# A nanobody against a dinitrogenase iron-molybdenum cofactor protein

An arginine supplies the only positive charge in a largely helical site on the dinitrogenase iron-molybdenum cofactor protein of Candidatus Altarchaeota. Its neighbors include aliphatic side chains, amides and an aspartate.

Target sequence: MKIVVSTTNGGLEDSVCPVFGRCQRHTVIECSENEIKDTYVEDNPGFAAGGGAGIRAAQFIIDKQVDAVISGNFGPNAAAVLTQAGVKMILYQGLVKDAVEKYLDGKLNSVDAPTVDDHFGRGRHGFGGRRGQTSWR

Starting nanobody: EVQLVESGGGLVQPGGSLRLSCAASGRTSSILNMGWFRQAPGQEREFVALIFVKVGITDYSDSAKGRFTISRDNAKNTVYLQMNSLKPEDTGVYFCAAKLIDGTAGYYWGQGTQVTVSS

Backbone model:
């Protein structure tokens, strides 16, 4: 299992960044059997992008075959792309280590779509939940 | 199991335009995104543009923004790259690429089409 956390400086002792698209760095965490096995930090290609930061960050995540992303917030384009790719989105405020441990313990739920996605308003509540399972199946 | 066929490359003067096409066949319903990369001699492939084919969301490299437009025709499983205001530094082989939602790492690649921008 591979998890990415939006971070500024990176690492387990950093805080989860409040933004997904323009966070400075990704903290990449490889887990097995509910344990952290490896952690490394990479630059987020969305950070310095002139535009489309959320999409660039999301494509980078998709290219790494990440299972879940933890961030403070997800913009509507990033959320749409991550959902289409079957990547789980987790909202969290606090330390990276705490976020990852809580996720591995099953204490954090993925969001189906951000509340800012106007095309999926309250009347379509419940349809967004199916995106966390691949749309192919 | 996805095949990609590019066309539309050629020789053009600086400031000119070209339109590249990439037709996909095979398991096209599993395509997440399609796009274009380019490679000049002695250089690594570099990203140019991509489109998430079902939602229509696009992204561009800094060098492509404002000059290139990626678009789709989902009925034909085809994407296009309209290249305007071409410069000599745009010269290279342009490869179509597709990413599938099937757990396979990496991209499927076309054979490439040559674009040459020269006086």
């Amino acid at each position: 299992m591979k998890i990415v956390v939006s971070t500024t400086n990176g690492g387990l002792e950093d805080s989860v960044c409040p933004v997904f698209g323009r966070c400075q760095r990704h903290t990449v965490i490889e887990c097995s059997e509910n344990e952290i096995k490896d952690t490394y930090v990479e630059d987020n290609p969305g950070f310095a992008a002139g535009g489309g930061a959320g999409i660039r960050a999301a494509q980078f995540i998709i290219d790494k075959q990440v299972d879940a992303v933890i961030s403070g917030n997800f913009g509507p384009n990033a959320a749409a792309v991550l959902t289409q790719a079957g990547v789980k989105m987790i909202l969290y405020q606090g330390l990276v280590k705490d976020a990852v441990e809580k996720y591995l313990d099953g204490k954090l739920n993925s969001v189906d779509a951000p509340t800012v996605d106007d095309h999926f308003g309250r009347g379509r509540h419940g349809f967004g939940g199916r995106r966390g399972q691949t749309s192919w199946r | 199991e996805v095949q990609l066929v590019e066309s539309g490359g050629g020789l053009v003067q600086p400031g000119g335009s070209l339109r590249l096409s990439c037709a996909a066949s095979g398991r096209t319903s599993s395509i997440l995104n399609m796009g274009w990369f380019r490679q000049a001699p002695g250089q690594e492939r570099e990203f140019v543009a991509l489109i998430f084919v079902k939602v229509g969301i696009t992204d561009y490299s800094d060098s492509a923004k404002g000059r290139f437009t990626i678009s789709r025709d989902n009925a034909k499983n085809t994407v296009y790259l309209q290249m305007n205001s071409l410069k000599p530094e745009d010269t290279g082989v342009y490869f179509c690429a597709a990413k599938l939602i099937d757990g396979t790492a990496g991209y499927y690649w076309g054979q490439g089409t040559q674009v040459t921008v020269s006086s």

At the start, target R56 meets binder D59, Y60 and D62. Binder L32, F52 and I57 cover a patch that includes target I55, I62, V81 and A85, while binder N33 and Y107 hydrogen-bond to target Q59. All structures and binding effects here are computed, not measured, and may be mistaken.

## Y107F

In this binder, Y107F is predicted to reduce binding. The CDR3 tyrosine hydrogen-bonds to target Q59 and D63. Phenylalanine lacks its hydroxyl, a likely cause, although the mutant cannot be placed reliably. The starting design remains the running best.

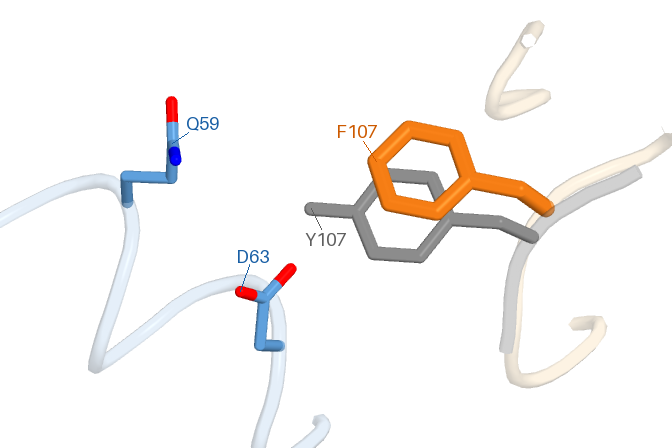
Y107F beside target Q59 and D63, with the old side chain gray, the new one orange and target residues blue. In every panel, a dashed line is a polar contact in that particular model; some don't hold up in repeat predictions, and the text doesn't count them.

## F52G

Here's the takeaway for F52G: predicted binding deteriorates sharply. The CDR2 ring rests against target I62 and V81. Glycine presumably leaves these nonpolar groups uncovered, and no dependable pose emerges.

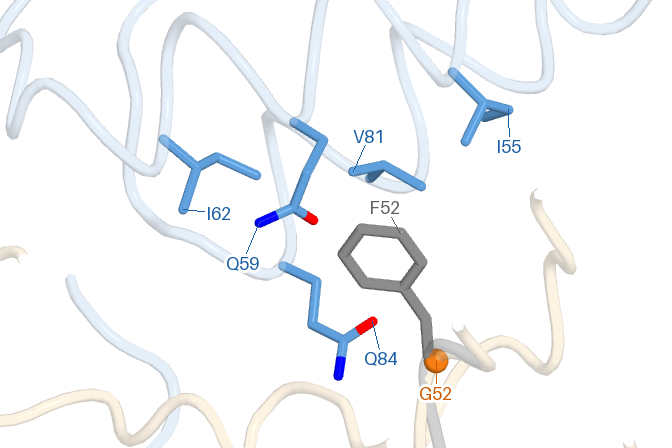
F52G laid onto the earlier pose, near target I55, Q59, I62, V81 and Q84.

## T104N and A105R

Against the target, the T104N/A105R mutant is modelled on par with the running best. In CDR3, N104 packs against target Q65 and gains a backbone hydrogen bond to it, while binder G103 loses its own, perhaps an even trade. R105, like the alanine, only grazes that glutamine. Neither swap is kept.

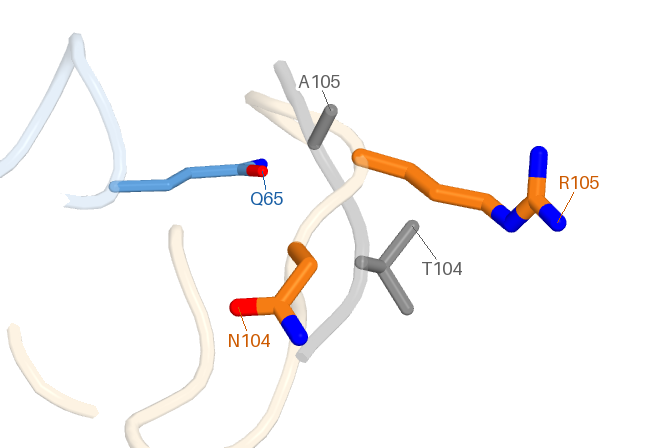
T104N and A105R beside target Q65.

## L32K

The L32K mutant is expected to bind far less tightly than the running best. The CDR1 leucine nestles among target I62, Q84 and A85. Lysine yields no trustworthy pose, plausibly because burying a charge there is costly.

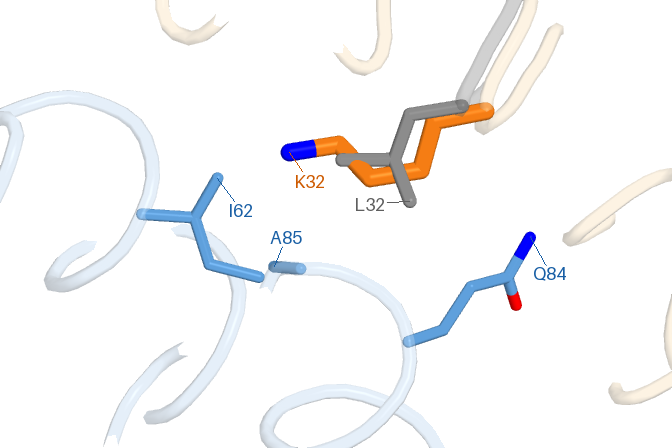
L32K with target I62, Q84 and A85.

## N33P

By the model's reckoning, the N33P mutant is a weaker binder than the running best. Proline cannot reproduce the asparagine's hydrogen bond to target Q59, but its constraint on the CDR1 backbone may matter more. The mutant's placement is too uncertain to tell.

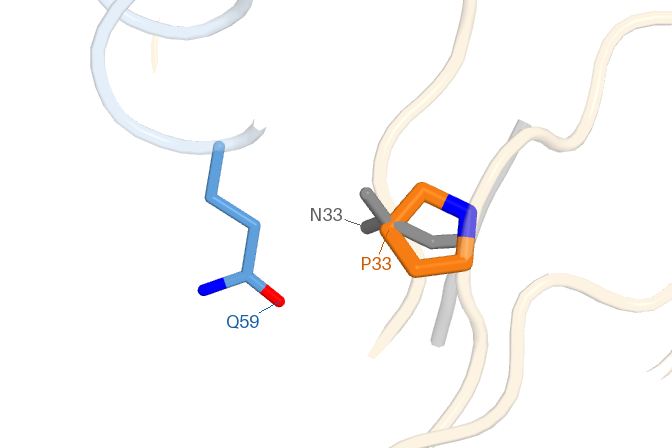
N33P beside target Q59.

## D59Q

Taken on its own, D59Q appears to disfavor binding in the model. The CDR2 aspartate lies against target I55 and R56, forming a salt bridge with the arginine. A neutral amide cannot supply that charge pairing, the probable cost, and no reliable pose results.

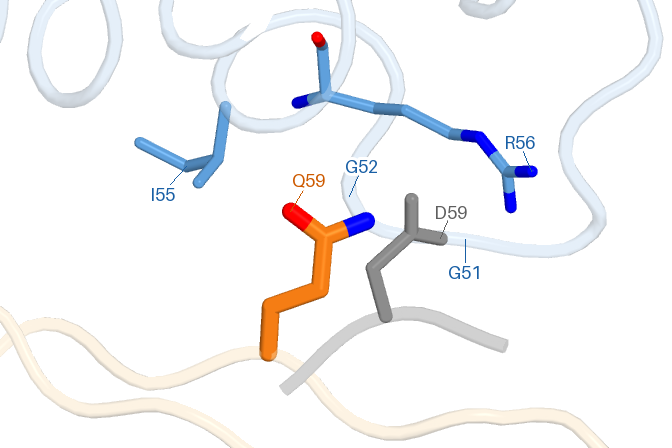
Binder D59Q with target G51, G52, I55 and R56.

## G103N

In this binder, G103N boosts predicted binding, and the mutant becomes the running best. The glycine's backbone hydrogen bond to target Q65 disappears, and asparagine makes no lasting contact. The pose shifts, however: binder T104 now packs against target I62 and hydrogen-bonds to its backbone, while binder D59 loses packing on R56 but keeps the salt bridge. The benefit seems indirect, perhaps through a reshaped CDR3.

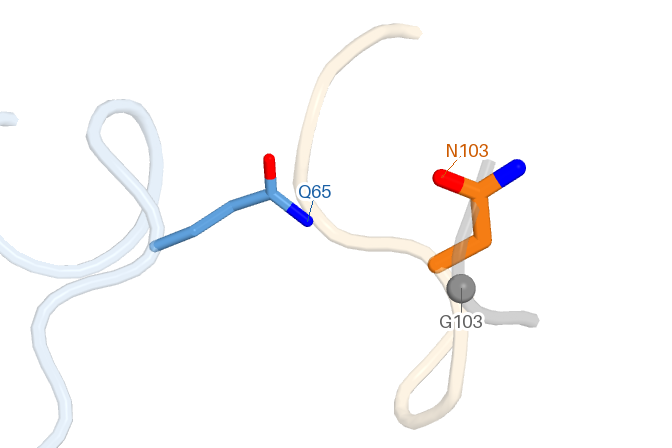
G103N beside target Q65.

## L50N and D59H

For L50N with D59H, the takeaway is that computed binding deteriorates greatly. The swaps replace a CDR2 leucine lying against target Q59 and the aspartate paired with target R56. With no credible pose, this mutant alone cannot apportion the loss.

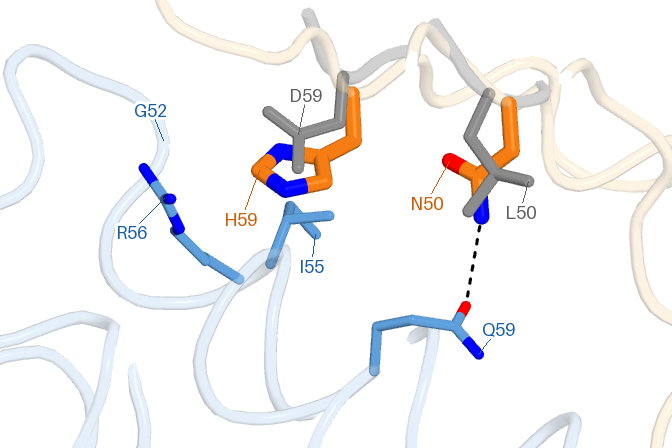
L50N and D59H with target G52, I55, R56 and Q59.

## N33S and D59H

The N33S/D59H mutant is predicted to perform worse than the running best. Binder position 33 has no steady contact before or after. Histidine still touches target I55 but forms no salt bridge, and in the shifted pose binder Y60 loses its backbone hydrogen bond to target R56. Releasing the arginine probably explains the decline.

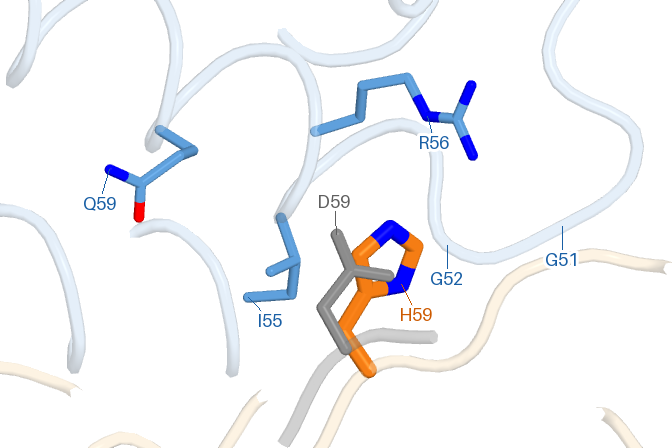
D59H with target G51, G52, I55, R56 and Q59.

## L50N and G106L

The L50N/G106L mutant should, by prediction, bind about as well as the running best. N50 trades packing on target Q59 for a hydrogen bond, and CDR3 position 106 still finds no steady partner. The pose shifts, bringing binder K65 near target R56, where repulsion may offset any gain. The pair is set aside.

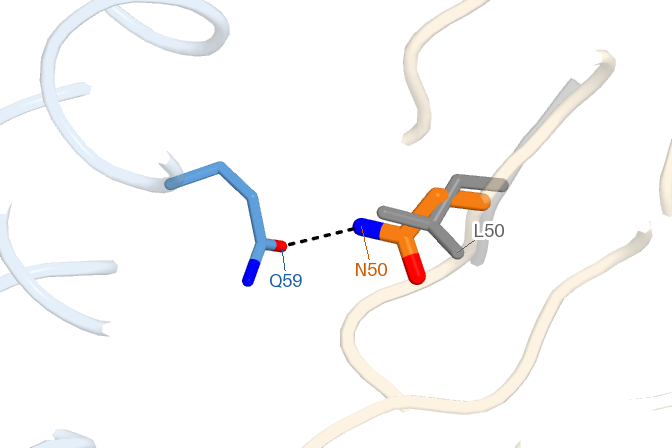
L50N beside target Q59.

## D59H

By the model's reckoning, D59H alone makes a far weaker binder than the running best, with no settled pose. Mostly neutral histidine is probably a poor partner for target R56. This swap could by itself account for the losses of both double mutants containing it.

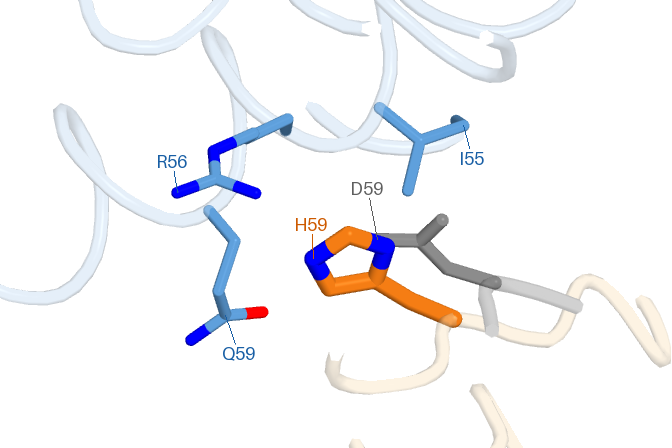
D59H with target I55, R56 and Q59.

## V55Y and D59Y

Taken together, V55Y and D59Y appear to strongly disfavor modelled binding. In CDR2, V55 contacts target Q84, while D59 touches target I55 and pairs with R56. The tyrosines add bulk and remove the charge, and the mutant cannot be positioned with confidence. The lost salt bridge is again suspect, leaving the effect of V55Y unknown.

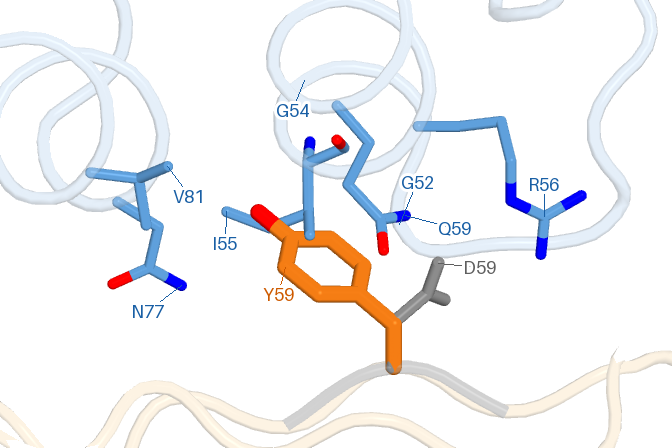
D59Y laid onto the earlier pose, near target residues including I55, R56 and Q59.

## S29A and K54L

In this binder, S29A with K54L reduces predicted binding. CDR1 position 29 has no stable contact in either form, and CDR2 position 54 only brushes target Q84. A shift in pose puts binder K65 near the like charge of target R56, which may contribute, but the swapped residues' own contacts explain little.

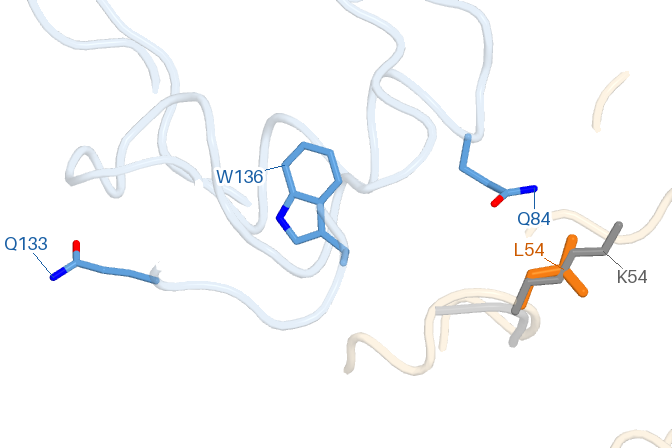
K54L with target Q84, Q133 and W136.

## I101L and D102E

Here's the takeaway for I101L with D102E: predicted binding improves, and both CDR3 swaps join G103N in the running best. Isoleucine skims target Q84, whereas leucine skims both Q84 and A85. Neither acid at binder position 102 engages the target steadily. Such small differences do not clearly explain the gain or identify its source.

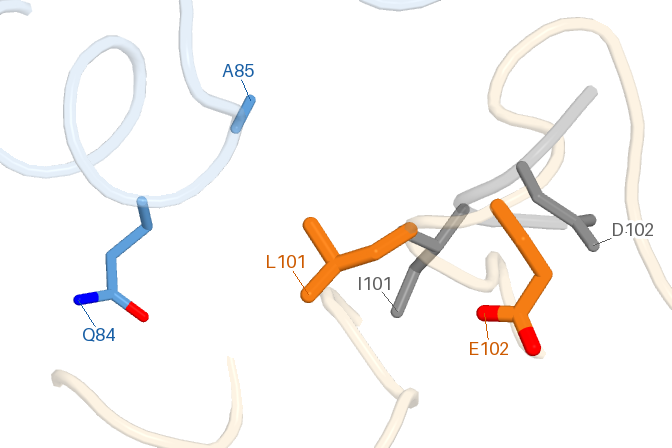
I101L and D102E with target Q84 and A85.

## N33R and G56N

Against the target, the N33R/G56N mutant is computed to perform far worse than the running best. Binder N33, which again hydrogen-bonds to target Q59 in the running best, gives way to an arginine that pairs with target D63. CDR2 position 56 remains without a steady contact.

As the pose moves, binder K99 loses its salt bridge to that same aspartate. Target I62 also loses its packing with binder L32 and its hydrogen bond from T104, although L32 gains a backbone hydrogen bond to target Q84. The new ion pair may displace more than it adds.

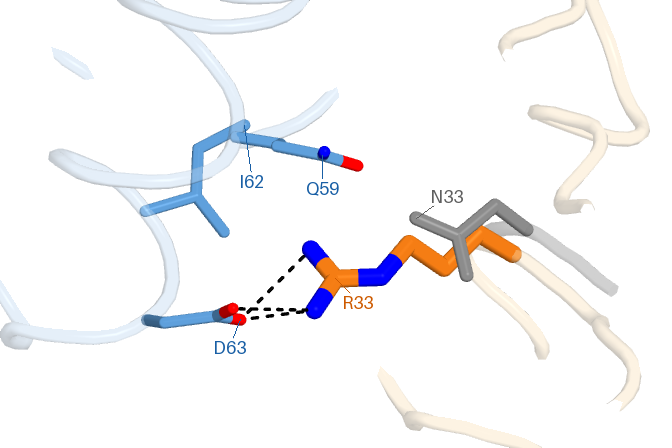
N33R with target Q59, I62 and D63.

## N33S and L50N

The N33S/L50N mutant is expected to bind more tightly than the running best, and replaces it. Serine gives up the hydrogen bond to target Q59, while binder position 50 only grazes that residue before and after. The contacts do not explain the gain, and neither swap is tested alone, but the hydrogen bond seems dispensable.

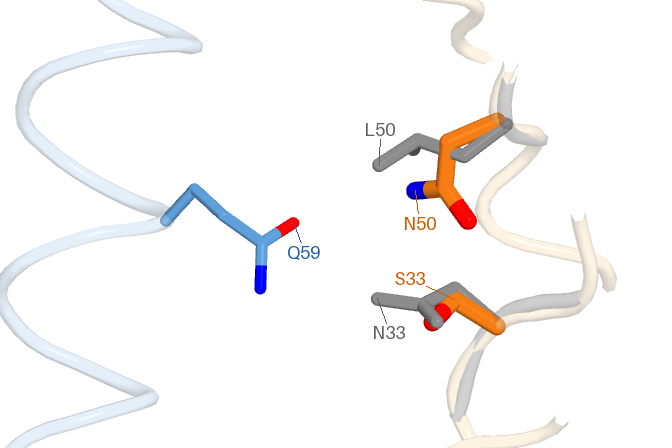
N33S and L50N near target Q59, with the old binder laid onto the new pose.

## Y107Q

By the model's reckoning, the Y107Q mutant is a weaker binder than the running best. The tyrosine now only brushes target Q59, and glutamine holds no steady contact. The pose shifts and binder L32 comes off target I62, suggesting that tyrosine helps position the binder even without its earlier hydrogen bonds.

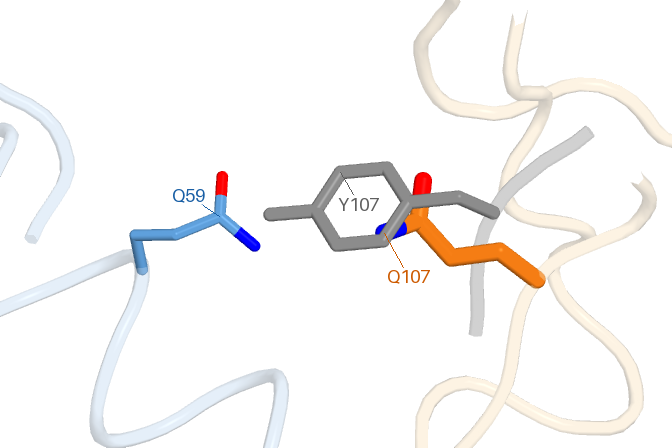
Y107Q beside target Q59.

## What this target wants from a binder

The best design overall carries N33S, L50N, I101L, D102E and G103N. Its predicted binding is far better than that of the start, and its interface is modelled with moderate confidence.

Final nanobody: EVQLVESGGGLVQPGGSLRLSCAASGRTSSILSMGWFRQAPGQEREFVANIFVKVGITDYSDSAKGRFTISRDNAKNTVYLQMNSLKPEDTGVYFCAAKLLENTAGYYWGQGTQVTVSS

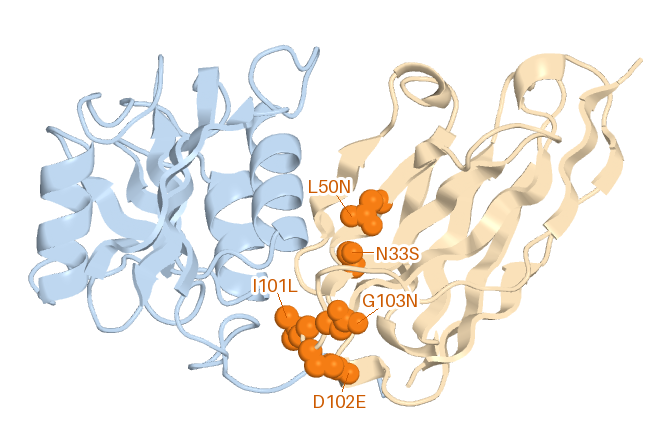
The final complex, with the target pale blue, the binder pale orange and side chains that differ from the start as orange spheres.

The predictions favor aspartate at binder position 59, holding target R56 with help from the Y60 backbone. They also favor hydrophobic side chains at binder positions 32 and 52, where leucine and phenylalanine cover target I62, V81 and A85. Binder V55 and I57 extend this packing, though neither is tested alone.

In CDR3, the favored arrangement pairs K99 with target D63, sets T104 against target I62 and L101 against target A85, and retains Y107. Asparagine is preferred at binder position 103 despite making no steady contact, and small polar residues at 33 and 50 are favored as a pair.

The predictions argue against removing the binder's charge at 59, placing lysine at 32, stripping the ring from 52 or putting proline at 33. Arginine at 33 is also suspect, since its new salt bridge comes with the loss of established contacts around target I62 and D63.